The target is TIGR04222 domain-containing membrane protein from Actinomadura.

Target sequence: MSDEPGSDELGVYEIAYLCGGPTRVAQTALLALHGHRRIRILHGAHRVEAAEREPGDDVLQAVVLAEIPHGGRPLNQLVAAVAASPPMDGLAGTLQEAGLLSRPLLGSPRPTRRGRALRRRLRAEPGGELARFAALGTPGIAEARLREMFEAPEPRPERPPRGWAGRGRGDANPAPDRAGGGGLRFGGRPD

Starting minibinder sequence: MNIEYFLEFFYKKSKDPKIKKEIYKYLKYLRKRRLKEIKNSEEYEEIKKEFDETLEKVKKEIEK

Modelled complex:
Amino acid sequence: MSDEPGSDELGVYEIAYLCGGPTRVAQTALLALHGHRRIRILHGAHRVEAAEREPGDDVLQAVVLAEIPHGGRPLNQLVAAVAASPPMDGLAGTLQEAGLLSRPLLGSPRPTRRGRALRRRLRAEPGGELARFAALGTPGIAEARLREMFEAPEPRPERPPRGWAGRGRGDANPAPDRAGGGGLRFGGRPD
Amino acid sequence: MNIEYFLEFFYKKSKDPKIKKEIYKYLKYLRKRRLKEIKNSEEYEEIKKEFDETLEKVKKEIEK
Repeated sequence: MSDEPGSDELGVYEIAYLCGGPTRVAQTALLALHGHRRIRILHGAHRVEAAEREPGDDVLQAVVLAEIPHGGRPLNQLVAAVAASPPMDGLAGTLQEAGLLSRPLLGSPRPTRRGRALRRRLRAEPGGELARFAALGTPGIAEARLREMFEAPEPRPERPPRGWAGRGRGDANPAPDRAGGGGLRFGGRPD
Repeated sequence: MNIEYFLEFFYKKSKDPKIKKEIYKYLKYLRKRRLKEIKNSEEYEEIKKEFDETLEKVKKEIEK
């Protein structure tokens, strides 16, 4: 039961692309770097900083590290920048040559029938921890705090943060209940 | 942008010609994006020169 024929031939980024597109690939590279302590994810600030100056292990990791300036970068901006980078074209091409992605004249490649079947198998029997995320997305992240970072939109001020407005309202004020970052937002949260 | 880090990756880790070519494509993409961001800044010509010199070095290494 340890072998999955199609999945054994796909690398983790190819699994990520097939199952979640360029955004999933970018997140997969971030998680690989995080697992090796090459980046720090600052949960309160929703930012990423590079922890080491050594090159990453592959082109995607190298692109991630190159996209982090001195002082770090907001997580969703970093993911978007990596997802828009040229290595995504190579991943799409590899999957297209394998018959797993379409070759549209307009728009983005989409999984073929064979691609959807393989995606279903990969999600049903995910591999190790990184491959699990590649196939399942955020549900494949065991650590709840890390999972919440990738699920959360980039926060916008609703009311002044506790530090901005002071601490005079220490009652059981609920956490902000807004969406943002990664997704489209119209209207935002006023205050 | 940490271009020096990406050059270090190119020289230390990239032995595969296909990977070298991908690195070159990414550097060209960075140049285009960065120059667009700063097209009205006083630093434009200096940064363009730095990118062009870097790209020439990388291209020569690929063509060896």

All structures here, and every gain or loss in binding, are a computational model's predictions; none of it has been observed in an experiment.

The first variant carries E8L. E8 sits on the binder's helix 1 and rests against the target's P55. The mutation swaps a charged side chain for a greasy one of moderate size. The variant comes out behind in the prediction, so the starting design remains the reference. L8 finds no lasting contact on the target, the binder shifts in its pose, and the binder's Y29 loses its contact with the target's S85. A likely reason is that leucine gives up the acidic charge without finding a greasy partner in return.

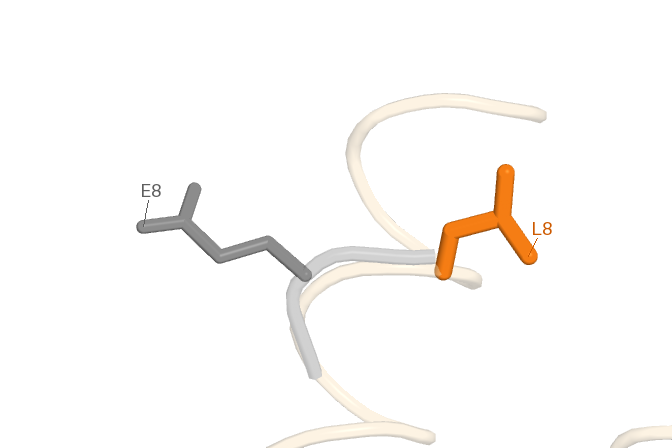
E8L on the binder, with the old side chain in gray and the new one in orange; no target residue, which would be blue, is close enough to be drawn. Throughout, dashed lines are the polar contacts of just the one model drawn; some don't hold up in repeat predictions, and the text doesn't count them.

The next variant combines Y5H on helix 1 with Y29E on helix 2. In the reference, the binder's Y5 lies against the target's R53, E54 and L65, while Y29 covers the target's S85 and P86. The variant comes out far behind in the prediction, and the reference stays. The model no longer places the binder reliably, so new contacts can't be read for either residue. Both mutations replace a large aromatic ring with something more polar, which probably weakens the packing, but the pair doesn't show which one costs more.

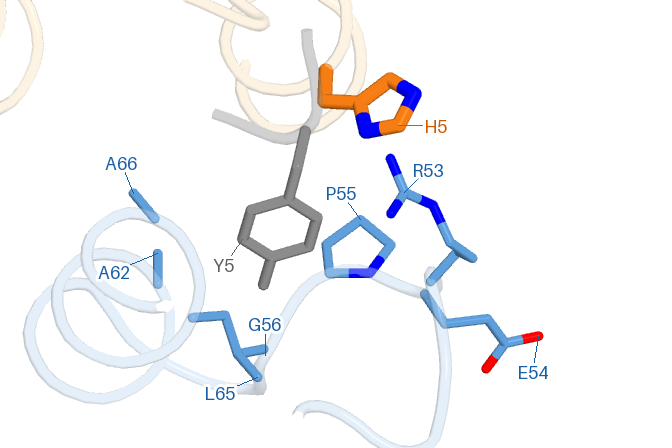
Y5H on the binder, near the target's R53, E54, L65 and A66.

Y26N changes the middle of helix 2. The binder's Y26 packs against the target's V63, S85 and P86 and also hydrogen-bonds to the target's E67. This variant comes out behind in the prediction and isn't carried forward. N26 reaches only the target's P86 and P87, and the binder's F9 loses its contact with P55. Asparagine is polar but much smaller than tyrosine, so it probably can't fill the same space and still reach E67.

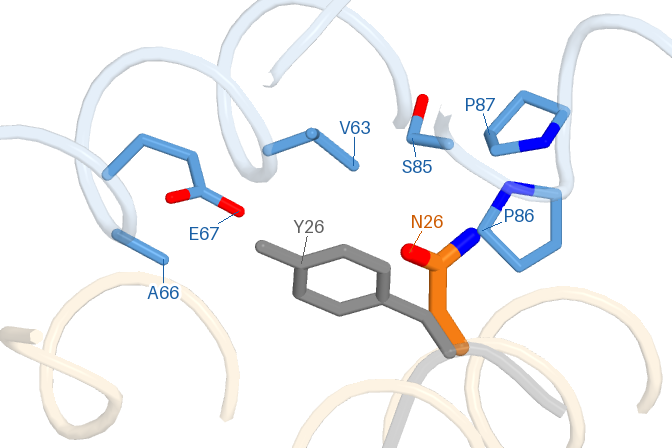
Y26N on the binder, near the target's V63, E67, S85, P86 and P87.

Two mutations come together next: F9R on helix 1 and E22D on helix 2. The binder's F9 packs into a patch made by the target's P55, D58, V59 and A62, while E22 only grazes V59 and P87. The prediction puts this variant behind, and the reference is unchanged. After a shift in pose, R9 hydrogen-bonds to the backbone of the target's R53, and D22 settles against V59. R9 gives up greasy packing for a polar contact, which may not be an even trade, but the loss can't be divided between the two mutations.

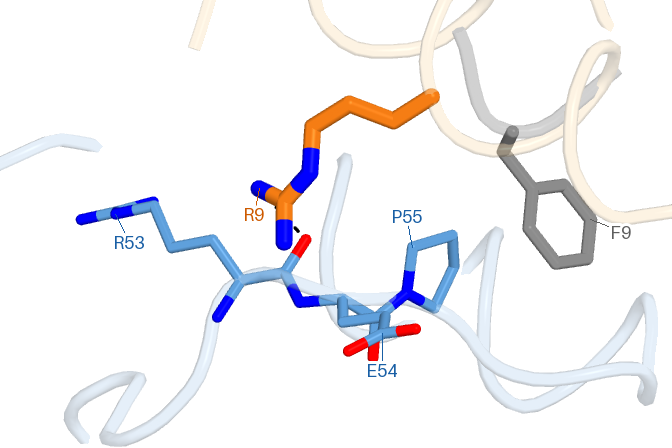
F9R on the binder, near the target's R53, E54 and P55.

F9R is then made alone, with E22 left in place. The starting contacts of F9 are the same: the target's P55, D58, V59 and A62. This variant comes out level with the reference in the prediction, and the reference is kept. R9 holds no steady contact on the target and the pose shifts, so the contacts don't explain why so little is lost. Set beside the double variant, the result suggests that E22D accounts for much of that variant's deficit, although D22 gains a contact.

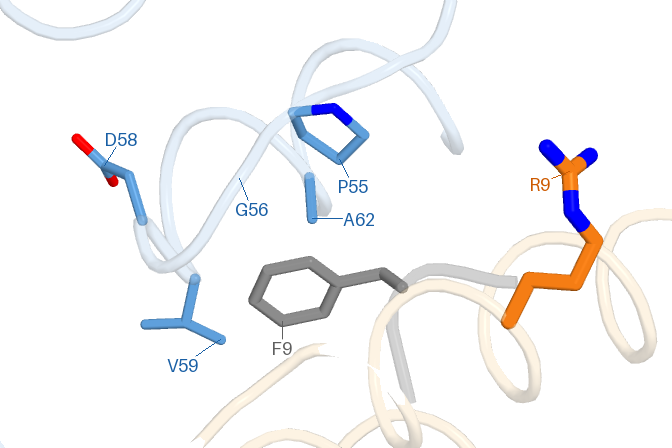
F9R on the binder, near the target's P55, G56, D58, V59 and A62.

F6M replaces an aromatic residue on helix 1 with a slimmer, more flexible one that is still greasy. The binder's F6 packs on the target's A62, V63 and A66. The variant comes out ahead in the prediction and becomes the new reference. M6 keeps A62 and A66 but not V63. As the pose shifts, the binder's Y5 gains packing on the target's A66 and a hydrogen bond to the backbone of R53, and M1 touches D191. The slimmer side chain may let the helix settle better against this patch of small residues.

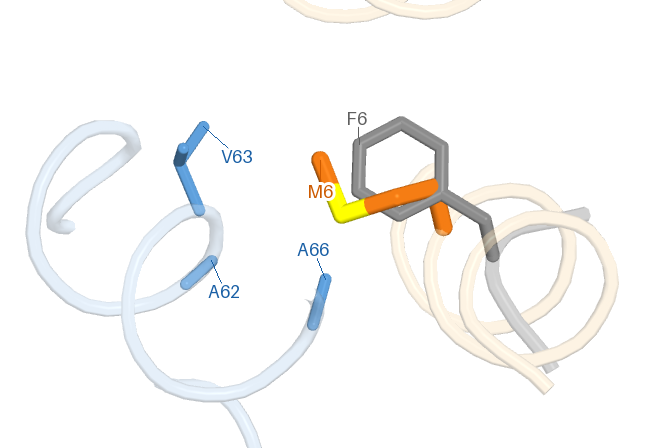
F6M on the binder, near the target's A62, V63 and A66.

With M6 in place, F9M makes a similar exchange one helical turn further along. In the new reference, the binder's F9 packs on the target's P55, G56, V59 and A62. This variant comes out behind in the prediction, and the reference stays. The binder takes up a different pose, in which M9 has no steady contact on the target. Methionine is greasy too, so greasiness alone doesn't seem to be enough here; the loss of the broad aromatic ring may matter.

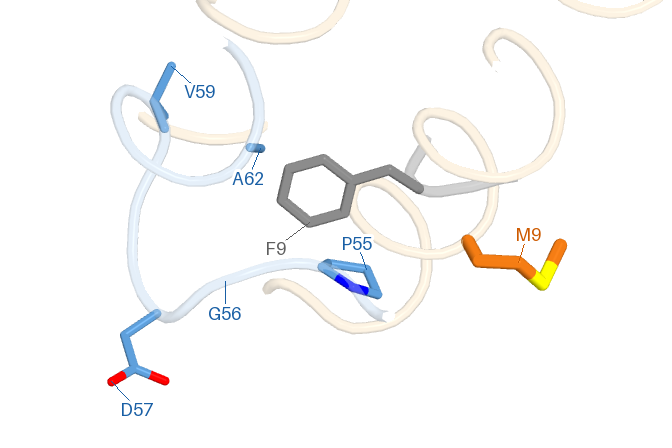
F9M on the binder, near the target's P55, G56, V59 and A62.

The following variant pairs E37L, near the end of helix 2, with S41Q, at helix 3. Neither binder residue touches the target in the reference. The variant comes out ahead in the prediction and becomes the reference. L37 and Q41 still make no contact, yet the pose shifts. The binder's N2 now forms a backbone-to-backbone hydrogen bond with the target's A66. Y5 gains packing on A50 and moves its hydrogen bond from the backbone of R53 to that of E52, while letting go of P55 and A62. Any benefit must be indirect, and the contacts don't show how it arises.

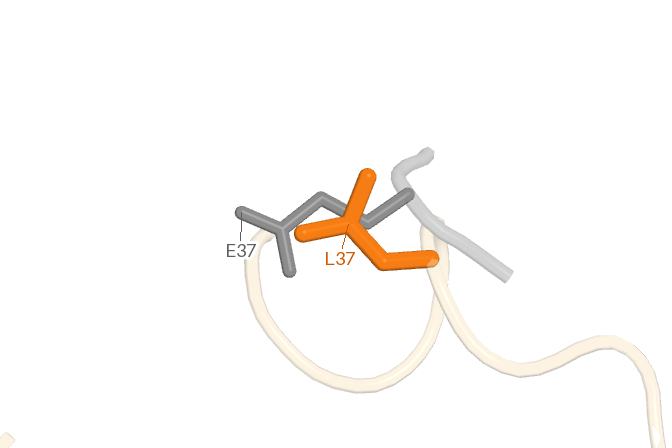
E37L on the binder; no target residue is close enough to be drawn.

Y5F removes a single hydroxyl group from helix 1. In the current reference, the binder's Y5 packs on the target's A50, R53, E54 and L65 and hydrogen-bonds to the backbone of E52. The variant comes out behind in the prediction and is set aside. F5 still packs well, on the target's R53, P55, A62, L65 and A66, but the pose shifts and the hydrogen bond is gone. Since the ring remains, the missing hydroxyl is the likely cause.

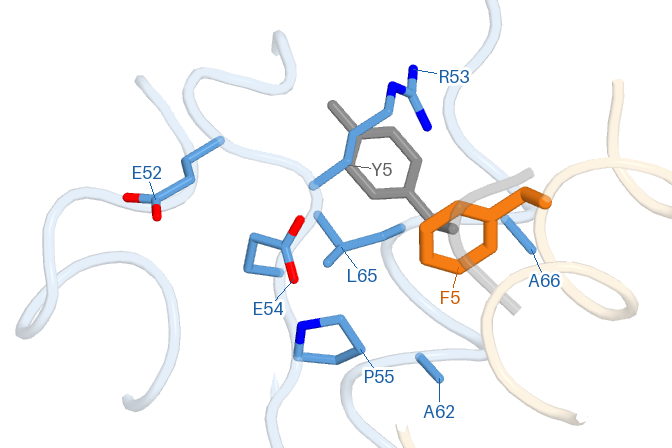
Y5F on the binder, near the target's E52, R53, P55, L65 and A66.

L37E restores the original glutamate on helix 2 while keeping Q41. The binder's L37 touches nothing on the target. The variant comes out level with the reference in the prediction, and the reference keeps L37. E37 makes no contact either. Leucine therefore seems to add little of its own once Q41 is present, which points towards S41Q as the more useful half of the earlier pair, though S41Q is not tested alone against the original background.

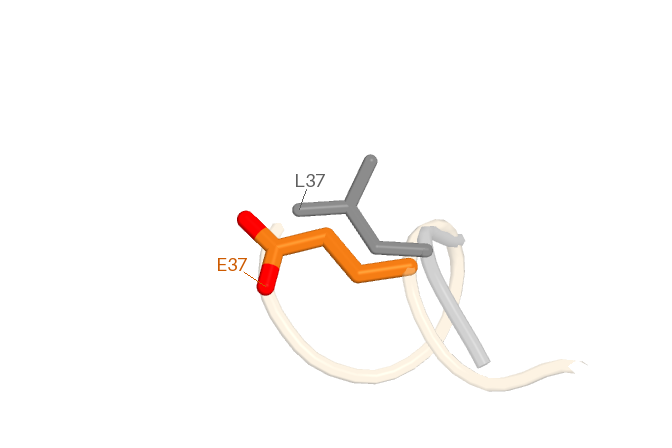
L37E on the binder; no target residue is close enough to be drawn.

N2P alters the loop ahead of helix 1, where the binder's N2 shares a backbone-to-backbone hydrogen bond with the target's A66. The variant comes out behind in the prediction, leaving the reference as it was. P2 only brushes A66. The pose shifts, and Y5 loses both its packing on the target's A50 and its hydrogen bond to E52; M6 also loses V63. New contacts from F9 to P55 and from I19 to V59 don't make up for this. Proline has less backbone hydrogen-bonding capacity than other residues, which fits the lost bond.

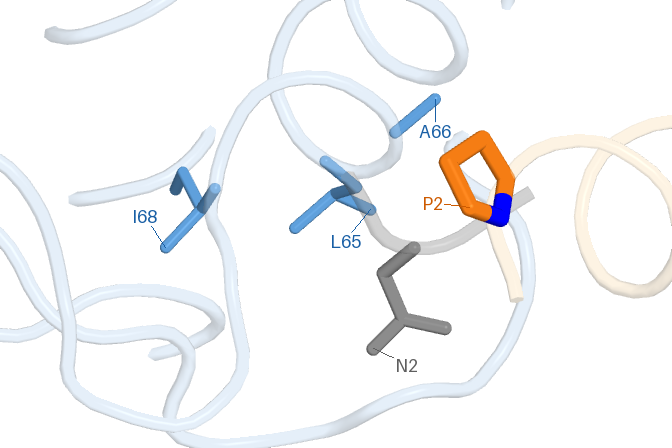
N2P on the binder, near the target's L65, A66 and I68.

N2P and Y5F are now combined. The binder's N2 brings its backbone hydrogen bond to the target's A66, and Y5 its packing on A50, R53, E54 and L65 plus its hydrogen bond to E52. This variant comes out behind in the prediction, and the reference holds. P2 packs on A66, while F5 covers the target's R53, P55, A62, L65 and A66. Packing is plentiful, but both hydrogen bonds are missing, which probably matters more.

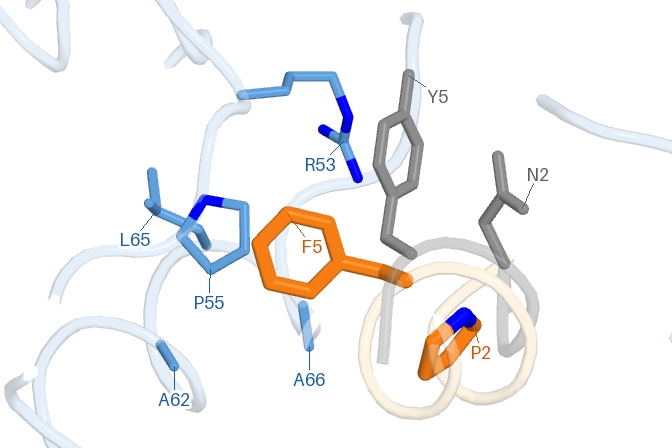
N2P and Y5F on the binder, near the target's R53, P55, A62, L65 and A66.

Another double variant joins Y5F to K25E on helix 2. The binder's Y5 has the contacts just described; K25 touches nothing on the target. The variant comes out behind in the prediction and is not adopted. F5 keeps the target's A50, R53, E54 and L65 and adds packing on E52, but has no hydrogen bond to it. E25 remains free of contact. With the packing nearly intact, the lost hydroxyl is again a plausible cause, though a share from the charge reversal at K25 can't be excluded.

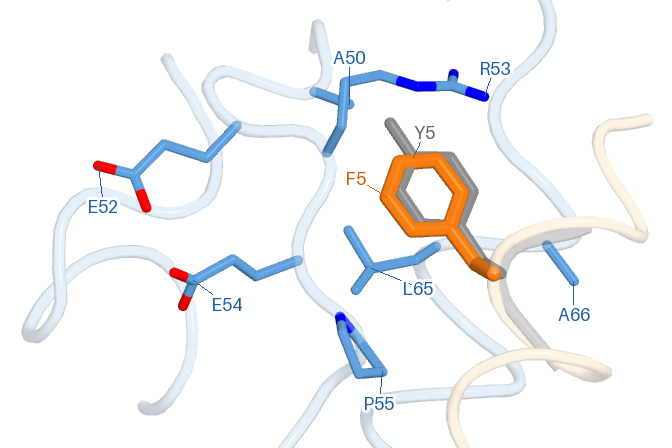
Y5F on the binder, near the target's A50, E52, R53, E54 and L65.

K13N shortens a side chain near the end of helix 1 and removes its charge. The binder's K13 forms a salt bridge with the target's D57 and packs on P55, despite sitting near the like-charged R38. The variant comes out behind in the prediction, so K13 stays in the reference. N13 has no steady contact on the target. Small gains elsewhere, I19 on V59 and K25 on P86, don't compensate. Losing the salt bridge is the likely cost.

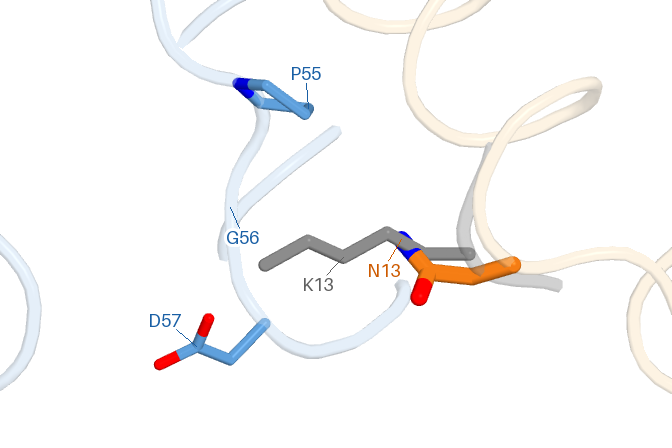
K13N on the binder, near the target's P55, G56 and D57.

M1S changes the binder's first residue. M1 lies loosely near the target's A66, E67, I68 and P69. The variant comes out far behind in the prediction, and the reference is retained. S1 touches nothing steadily. With the shift in pose, N2 packs on A66 but loses its backbone hydrogen bond there, and Y5 loses A50 and its bond to E52. Serine is smaller and more polar than methionine, so it may anchor this end of the binder less well, though M1's light contacts alone hardly account for so large a drop.

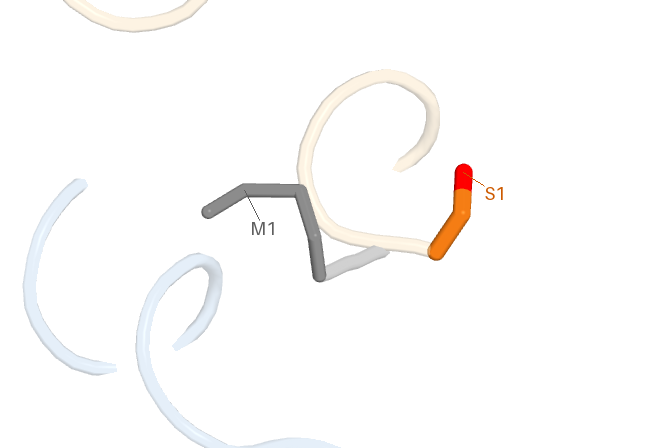
M1S on the binder; no target residue is close enough to be drawn.

N2D and E8R are made together. The binder's N2 holds the backbone hydrogen bond to the target's A66, and E8 packs on P55. The variant comes out far behind in the prediction and goes no further. D2 merely grazes the target's R53 and A66, R8 merely grazes R53, and K13 loses its salt bridge with D57. Turning E8 into a positive residue beside the target's R53 probably brings repulsion, but the share owed to each mutation is unknown.

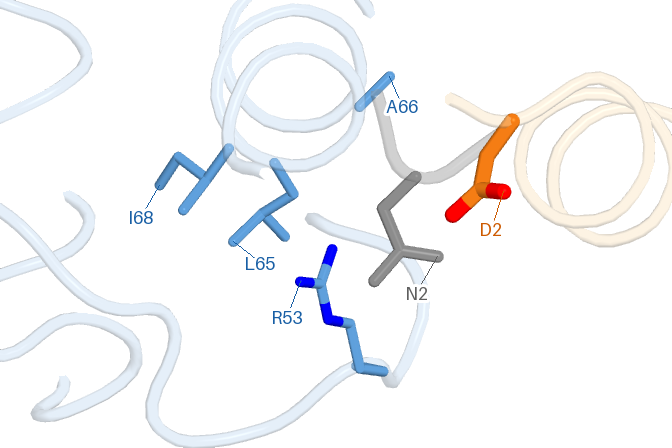
N2D on the binder, near the target's R53, L65, A66 and I68.

E8I puts a branched greasy residue where the binder's E8 packs on the target's P55. This variant comes out far behind in the prediction, and E8 is kept. I8 has no steady contact. The pose shifts, costing N2 its hydrogen bond to A66 and Y5 both A50 and its bond to E52. I3, F10 and I19 pick up the target's A66, P55 and V59, without rescuing the variant. As with leucine, the acidic group is lost and the greasy replacement finds no partner.

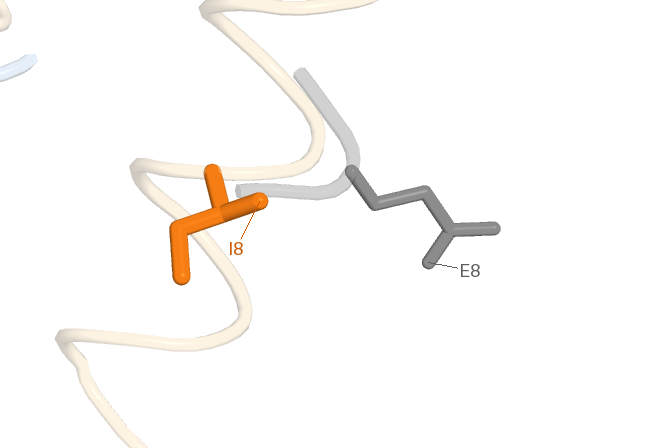
E8I on the binder; no target residue is close enough to be drawn.

M6W and Y26H change both helices at once. The binder's M6 packs on the target's A62 and V63; Y26 packs on V63, S85 and P86 and hydrogen-bonds to E67. The variant comes out far behind in the prediction, and the reference stands. W6 touches A62, V63 and A66, but H26 keeps only V63 and P86. The pose shifts, and the N2 bond to A66 and the Y5 bond to E52 both disappear. Tryptophan's bulk may push the helix off its seat, and histidine loses the link to E67; the two effects can't be separated.

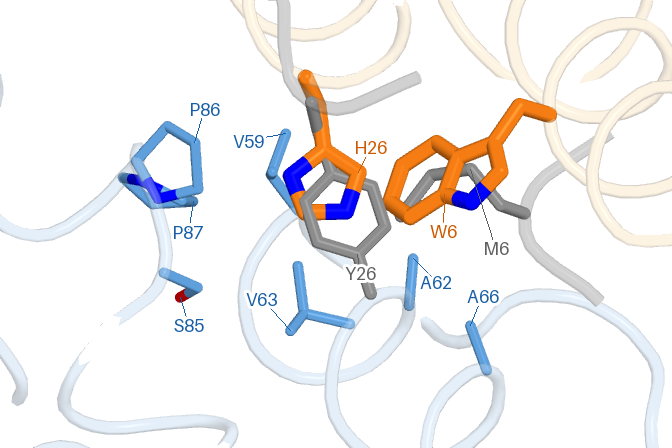
M6W and Y26H on the binder, near the target's A62, V63, E67's neighbor A66, S85 and P86.

The overall best design is the one that carries F6M, E37L and S41Q, and it comes out far ahead of the starting design in the prediction.

Final minibinder sequence: MNIEYMLEFFYKKSKDPKIKKEIYKYLKYLRKRRLKLIKNQEEYEEIKKEFDETLEKVKKEIEK

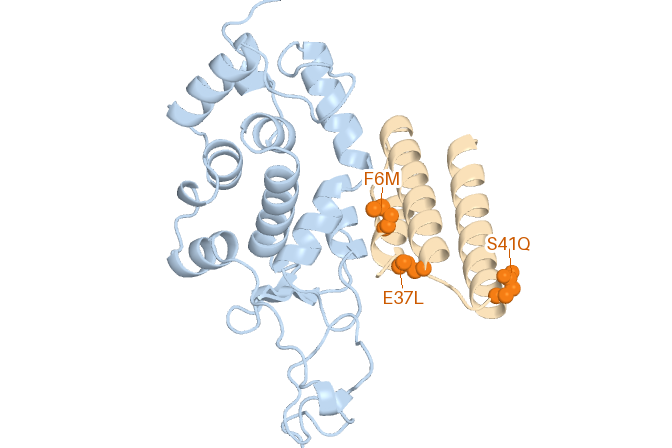
The whole final complex, with the target in pale blue, the binder in pale orange, and the side chains that differ from the start as orange spheres.

The predictions favor a binder whose first helix lies along the target's A62, V63 and A66 with a slim, greasy side chain at position 6. Methionine does better than phenylalanine there; tryptophan fares badly, though only alongside Y26H. Position 5 needs both an aromatic ring and a hydroxyl: every variant with phenylalanine falls behind, even when its packing is rich.

Position 8 is best left as glutamate. Leucine and isoleucine both lose ground, and arginine does so in company with N2D. At position 13, a positive charge that can pair with the target's D57 is favored. Position 9 is less clear, since arginine costs little in the starting design while methionine costs more in a later one; phenylalanine is the safe choice.

On helix 2, position 26 wants a large aromatic residue that can also hydrogen-bond to the target's E67. Y29, against S85 and P86, and R33, in a salt bridge with E67, look worth keeping, but Y29 is tested only together with Y5H and R33 not at all.

The start of the chain deserves care. M1 and the backbone bond from N2 to the target's A66 appear to help hold the pose, so proline at position 2 and serine at position 1 are best avoided. Away from the interface, glutamine at position 41 may help, while position 37 seems to tolerate either leucine or glutamate.